# Substitutions in a nanobody designed against a Xenorhabdus phosphopantetheine-binding protein

The target is a phosphopantetheine-binding protein from Xenorhabdus.

Target sequence: QETSFARESYVAPEGEVEEQMAALWSALLGIGQVGRHDDFFALGGHSLRAIRLINLVQQHFAVHIELSRLFRHSTLTDFSRQVLLAVLTNEFNSDELNELVSTRGENYE

Starting nanobody, numbered sequentially along the chain: QVQLQESGGGLVQAGGSLRLSCAVSGITFSGYNAYWYRQAPGKQRELVAIIILGTTTKYADSAKGRFTISRDNTKNTVYLQMDNLKPEDTAVYYCNARRLGRSYWGQGTQVTVSS

Predicted structure:
């Protein structure tokens, strides 16, 4: 049962973007469950992991999103909102889109 | 165990239509984003269409207005409806499903558009 840490009370991800984002955070950070109010950096995210998260998010959601958005919106729900906005508003030409979702060099296991 | 199988390719005259299907087995497809790529002889594989978050779609410039990607999660299938086909659409078309860094590819289906 447990961690000895005091974490925010768990509230499950709400909606498709948060659910998919929670799975990305869980895989990246090695944590079994990520709640919507959890903070990326409080869960053990550091600068290298933040950069890796941005790369995964950009490939997975086919968006461009600045690293600064994660720093300023660091809970799961707040960052997911930023990503959803990018999904709905970003536009790419063919070369840009292809590069964003390229599997070349993909490596996480 | 995971299989993606494309079908629906073939020979079609310019201006015609084809509907490609990609049947997915061995995974719960609804949690995956899906993609169509194509590769013409002597060229690099290029992205054609993406469907993410269940229903959000994005298209390469060459496909916009002519191709439509869709999915049916109850059948674990993703589709590419191709209308107003042109000879330059001739290629092997591949489906791809991705989640959490896992990426699965079909073997491809040939589309040949004659003038």
């Amino acid at each position: 049962q447990e961690t000895s840490f005091a974490r925010e009370s768990y509230v499950a991800p709400e909606g498709e973007v948060e659910e998919q984002m929670a799975a990305l955070w869980s895989a990246l950070l090695g944590i079994g469950q990520v709640g919507r109010h959890d903070d990326f950096f409080a869960l053990g995210g550091h600068s290298l992991r933040a950069i890796r998260l941005i790369n995964l998010v950009q490939q997975h959601f086919a968006v461009h999103i600045e690293l600064s958005r994660l720093f300023r919106h660091s809970t799961l729900t707040d960052f997911s909102r930023q990503v959803l906005l990018a999904v709905l508003t970003n536009e790419f030409n063919s070369d840009e889109l292809n590069e964003l979702v390229s599997t070349r060099g993909e490596n996480y296991e | 165990q995971v299989q993606l199988q494309e079908s629906g390719g073939g020979l079609v005259q310019a201006g015609g239509s084809l509907r490609l299907s990609c049947a997915v087995s061995g995974i719960t497809f609804s949690g995956y984003n899906a993609y169509w790529y194509r590769q013409a002889p002597g060229k690099q594989r290029e992205l054609v269409a993406i469907i993410i978050l269940g229903t959000t779609t994005k298209y390469a410039d060459s496909a916009k207005g002519r191709f439509t990607i869709s999915r049916d999660n109850t059948k674990n299938t993703v589709y590419l409806q191709m209308d107003n086909l042109k000879p330059e659409d001739t290629a092997v078309y591949y489906c791809n499903a991705r989640r959490l860094g896992r990426s699965y590819w079909g073997q491809g289906t040939q589309v040949t558009v004659s003038s």

Every structure and binding outcome described here is predicted by computation, not measured.

## Y35P and G101L

The first mutant, Y35P in CDR1 with G101L in CDR3, is expected to be a far weaker binder than the starting design. Y35 originally rests against target V101, while G101 grazes target Y108. The mutant has no reliable placement, possibly because proline removes the aromatic contact and distorts the strand. The starting sequence remains the working design.

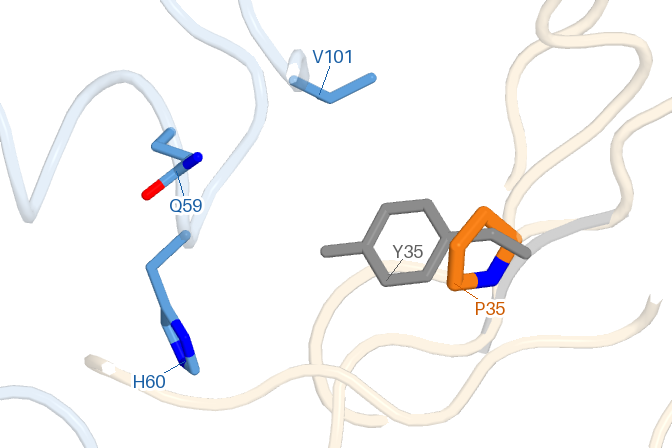
Y35P laid onto the earlier pose, with the old side chain gray, the new one orange and target Q59, H60 and V101 blue. In every panel, a dashed line is a polar contact in that particular model; the text counts only contacts that most of the models share.

## T56I and K58M

Combining T56I and K58M in CDR2 is expected to reduce affinity sharply. T56 contacts target V87, and K58 lies along target A62 and L97 while hydrogen bonding to the V87 and N90 backbone. Methionine cannot donate those bonds, which may be why no convincing complex emerges.

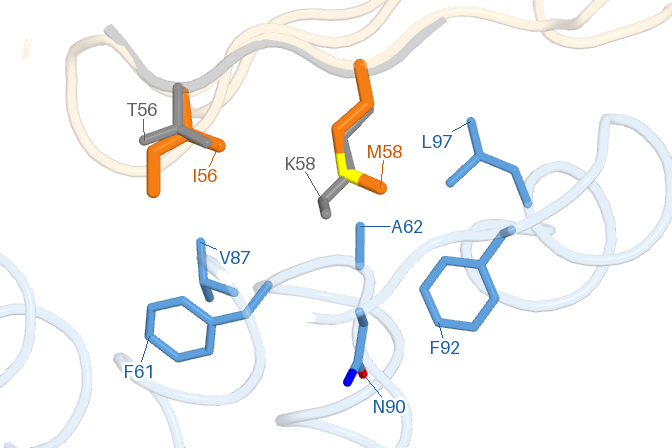
K58M and T56I laid onto the earlier pose, near target A62, V87, N90 and L97.

## L100I and G101S

The CDR3 substitutions L100I and G101S leave predicted affinity about the same and are not kept. Isoleucine covers the same nonpolar helical patch as leucine, target A23 and L24, and serine only brushes target Y108, as glycine does.

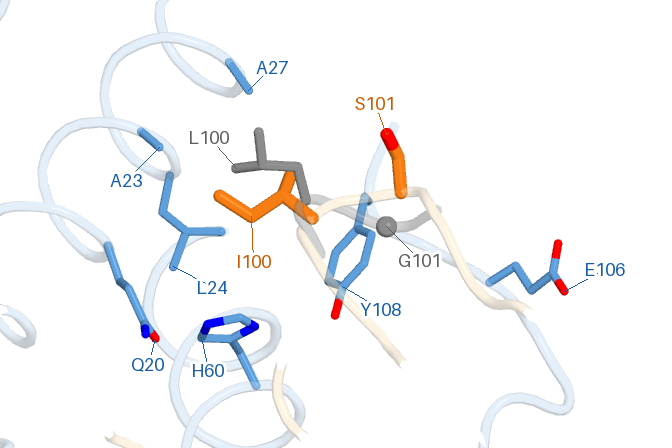
L100I and G101S beside target A23, L24 and Y108.

## N33Y and I52L

With N33Y in CDR1 and I52L in CDR2, the nanobody is much less likely to bind, by the model. N33 hydrogen bonds to the backbone of target H60, and I52 fits against target F61 and V87. The mutant cannot be placed confidently; either tyrosine's bulk or leucine's different branching could disturb this fit.

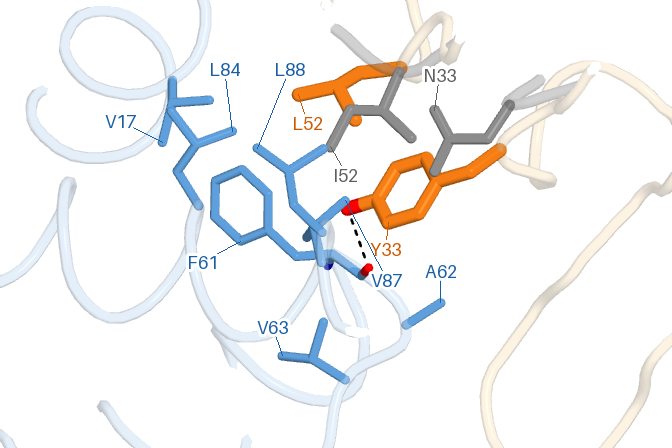
N33Y and I52L near target F61, A62 and V87.

## Y35H and L53F

Y35H in CDR1 with L53F in CDR2 is expected to bind about as well as the working design, which stays unchanged. The nanobody adopts a different pose, in which position 35 meets target F92 instead of V101. F53 keeps leucine's contacts with target V17, F61 and V87, trades E16 for L84, and hydrogen bonds through its backbone to Q20. This hydrophobic patch appears to accept a ring, at least in the altered pose.

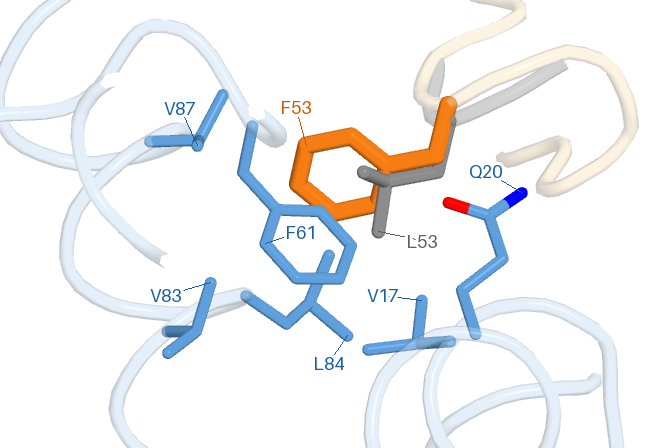
L53F among target V17, F61, L84 and V87, with the old binder laid onto the new pose.

## S30L and L100Y

A much weaker binder is expected from S30L in CDR1 with L100Y in CDR3. S30 has no steady partner, whereas L100 sits on target A23 and L24. Tyrosine may be too large there, but without a dependable pose the cause remains open.

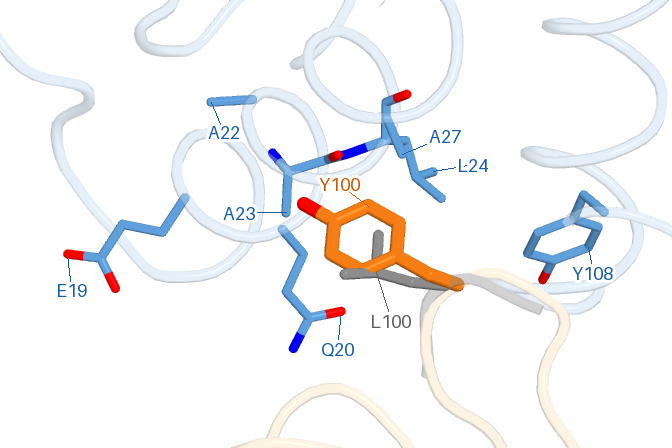
L100Y laid onto the earlier pose, near target A23, L24 and A27.

## L53P and Y59G

The CDR2 pair L53P and Y59G is expected to reduce affinity greatly. L53 contacts target E16, V17, F61 and V87, while Y59 only skims target L97. No reliable pose results. Proline could bend the loop away from its patch, and glycine could loosen the neighboring strand.

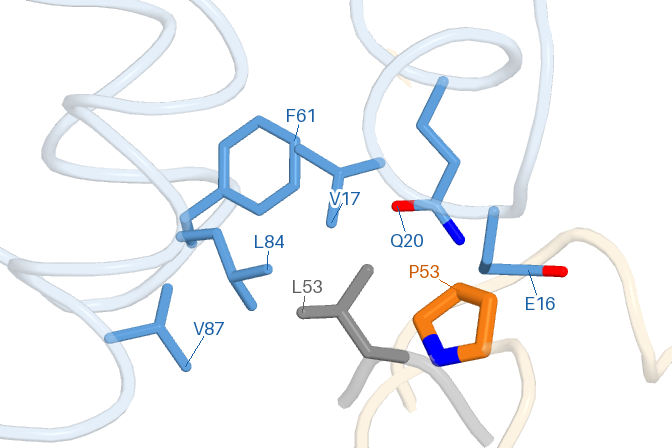
L53P laid onto the earlier pose, near target E16, V17, F61 and V87.

## I52V and G101L

By the model, I52V in CDR2 with G101L in CDR3 makes binding far less likely. Valine shortens a side chain that reaches target F61 and V87, while leucine replaces a flexible glycine near target Y108. The mutant's placement is uncertain, and either change could be responsible.

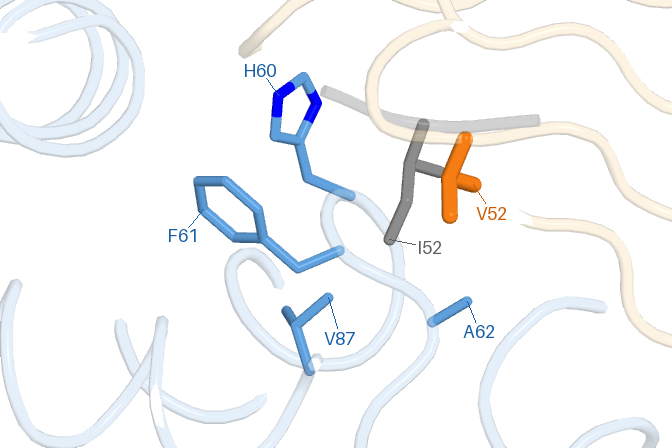
I52V beside target H60, F61, A62 and V87.

## S30R and L100V

S30R in CDR1 with L100V in CDR3 is expected to enhance affinity, and this mutant becomes the working design. Where serine has no steady contact, R30 forms a salt bridge with E19 on a target helix. V100 retains target L24 but gives up A23. The new charge pair is the likelier source of the gain, although neither substitution is tested alone.

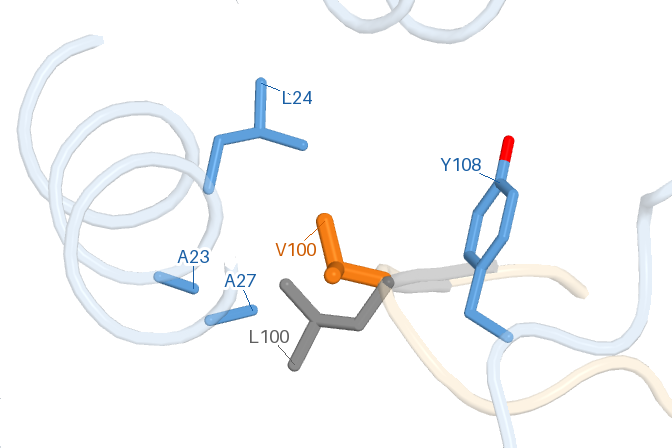
L100V near target A23, L24, A27 and Y108.

## G101L and S103A

Adding G101L and S103A to CDR3 is expected to give a far weaker binder than the new working design. Nanobody S103 touches and hydrogen bonds to E106 in a target loop, and G101 lies lightly against target Y108. Alanine lacks serine's hydroxyl, which may contribute to the absence of a convincing pose.

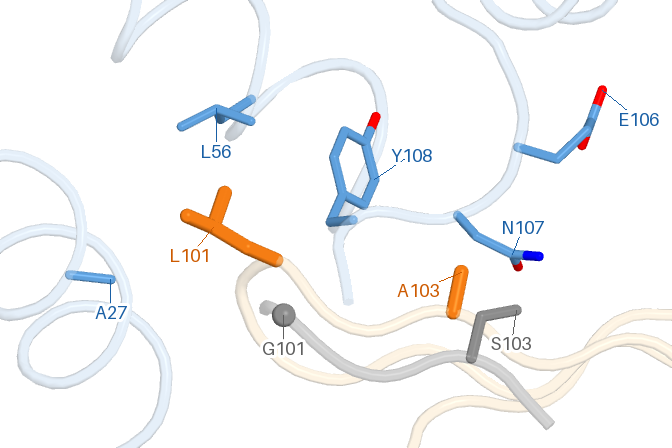
S103A and G101L near target L56, E106 and Y108.

## T56I and G101L

A large reduction in affinity is expected from T56I in CDR2 with G101L in CDR3. Both add hydrophobic bulk, where threonine meets target V87 and glycine grazes target Y108. The mutant has no trustworthy pose, and the earlier contacts do not explain the loss.

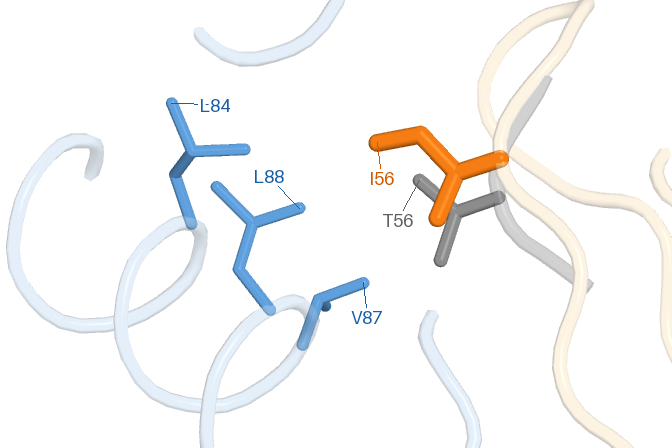
T56I beside target L84, V87 and L88.

## I52W and R99E

The mutant carrying I52W in CDR2 and R99E in CDR3 is much less likely to bind, by the model. W52 still contacts target F61 and V87, but E99 loses arginine's faint contacts with target H60 and Y108. Nanobody I50 leaves target V101, and nanobody K58 leaves target A62 and L97. New contacts from Y35 to target H60 and from D61 to target N93 apparently do not compensate. Tryptophan may displace its neighbors, and glutamate may suit this acidic target poorly.

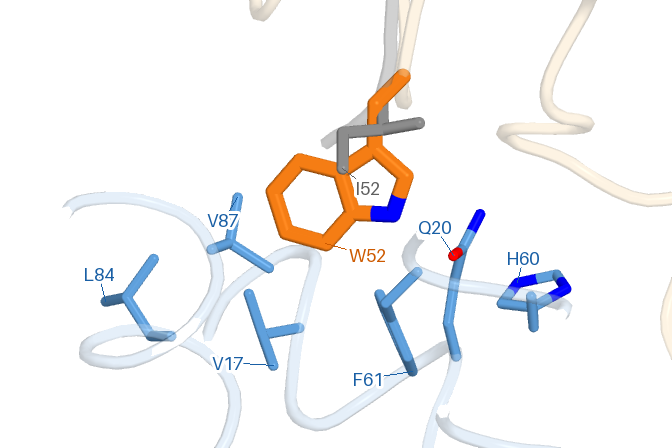
I52W among target V17, F61, L84 and V87.

## G101L and R102T

Little change in affinity is expected from G101L with R102T in CDR3, and neither is carried forward. Position 101 exchanges a marginal contact with target Y108 for equally marginal ones with L56 and N107. T102 loses arginine's slight touch on target E109. Leucine at 101 is therefore tolerated in this combination.

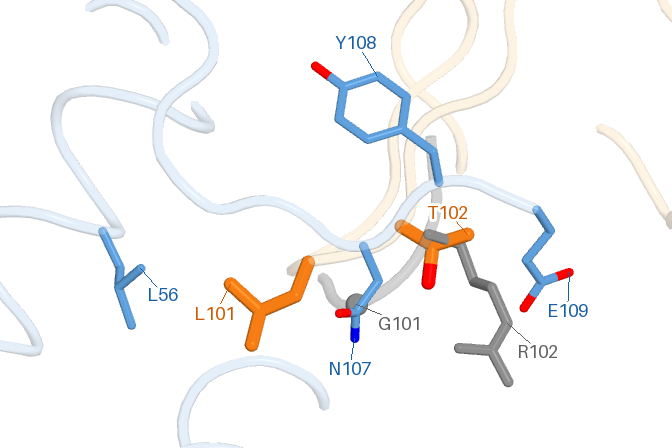
G101L and R102T near target L56, N107, Y108 and E109.

## G31L and S103P

G31L in CDR1 with S103P in CDR3 is expected to be a much weaker binder. G31 lies just against target E16 and Q20, where leucine may not fit. Proline constrains the backbone and replaces the serine that hydrogen bonds to target E106. No dependable pose is available to separate these effects.

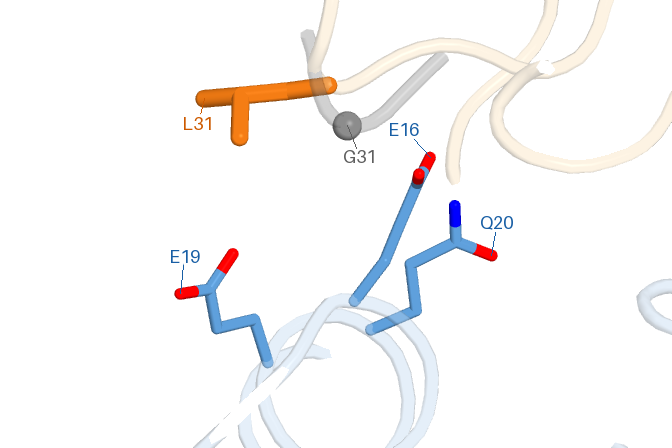
G31L laid onto the earlier pose, near target E16, E19 and Q20.

## F29S and R99F

F29S in CDR1 and R99F in CDR3 make the nanobody more likely to bind, by the model, and both enter the working design. S29 lightly touches target E16, where phenylalanine has no steady contact, and F99 grazes target H60 but no longer Y108.

The larger change is at nanobody R30, which gains packing and a salt bridge with target E16 and a hydrogen bond from its backbone to target Q20. These seem to outweigh lost contacts of nanobody I50, L53 and K58 with target V101, V87 and A62, respectively. Serine may let CDR1 settle against the acidic helix, but R99F could also contribute.

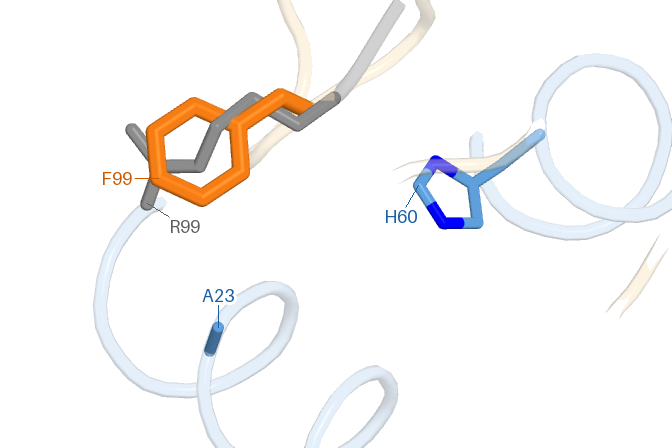
R99F near target A23 and H60.

## L53I and T56R

Together, L53I and T56R in CDR2 are expected to reduce affinity severely. I53 keeps target V17 and F61 and exchanges E16 for V87. R56 keeps target V87, bonds to its backbone and reaches L88. The backbone of nanobody G54 now bonds to target E16, but R30 loses its packing and salt bridge there, and I50 leaves target A62. Losing that charge pair may cost more than the added contacts return.

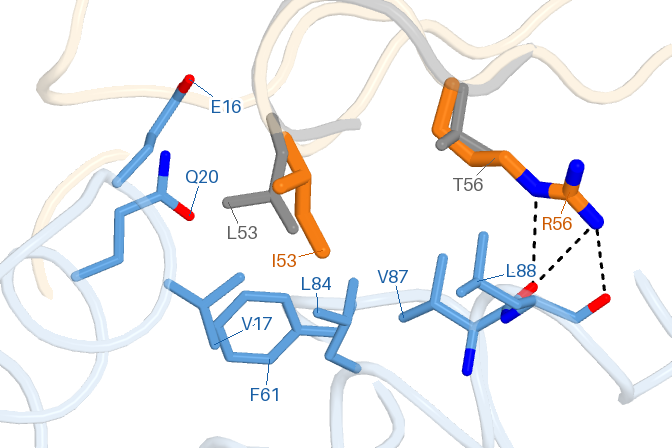
L53I and T56R near target E16, V17, F61, V87 and L88.

## T56I and G101L on the updated working design

With F29S and R99F present, T56I and G101L leave expected affinity about unchanged and are not kept. I56 adds target L88 to V87. Unlike the lightly touching glycine, L101 nestles against target A27, L56, Y108 and E109, with a hydrogen bond between its backbone and that of Y108. Nanobody K58 shifts its hydrogen bonding from the target backbone at A62 to V87 and N90, while I50 loses target L97. The extra contacts bring no predicted gain, but the contrast with this pair's earlier result shows that its effect depends on the surrounding sequence.

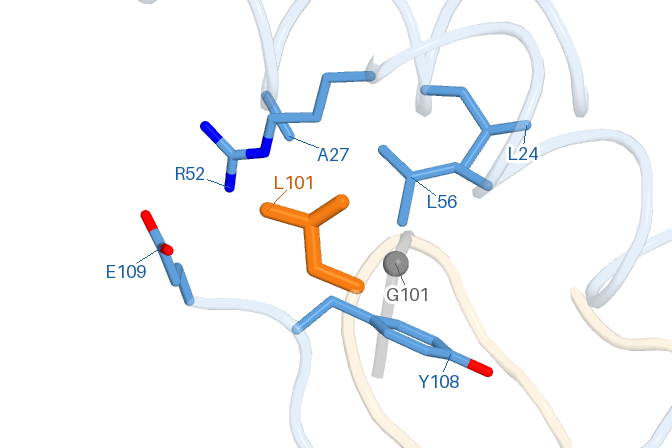
G101L among target A27, L56, Y108 and E109.

## The final design and what the target favors

The best design carries F29S, S30R, R99F and L100V. It is expected to be a much stronger binder than the starting nanobody, although its interface is predicted with only moderate confidence.

Final sequence: QVQLQESGGGLVQAGGSLRLSCAVSGITSRGYNAYWYRQAPGKQRELVAIIILGTTTKYADSAKGRFTISRDNTKNTVYLQMDNLKPEDTAVYYCNARFVGRSYWGQGTQVTVSS

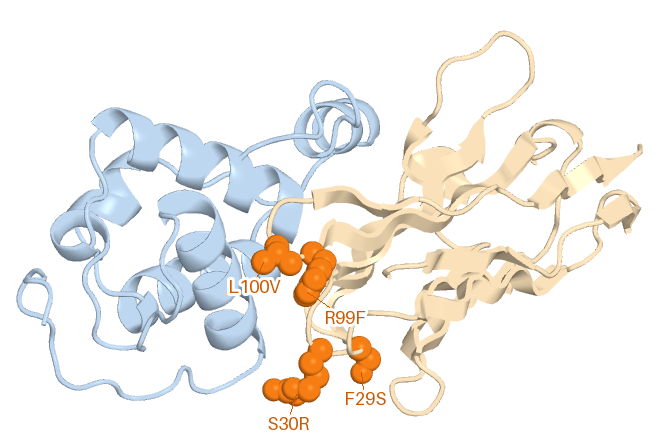
The final complex, with the target pale blue, the nanobody pale orange and the side chains that differ from the start as orange spheres.

The predictions favor a hydrophobic center, with nanobody I52 and L53 on the patch formed by target V17, F61 and V87, and nanobody L47 and I50 against target L97. Around it, they favor polar side chains at nanobody N33, Y35, Y37, K58 and R98, which hydrogen bond to the target backbone. Arginine at 30 complements target E16 and E19, and both predicted improvements coincide with a new salt bridge from it. In CDR3, the predictions favor an aliphatic residue at 100 near target A23 and L24, and serine at 103 beside target E106.

Because the substitutions come in pairs, what to avoid is less certain. The predictions disfavor mutants that replace I52, put proline at 35, 53 or 103, remove the K58 amine, or place bulky residues at 31, 33 or 100. Added hydrophobic bulk at 56 and 101 is at best neutral, even when it makes more contacts.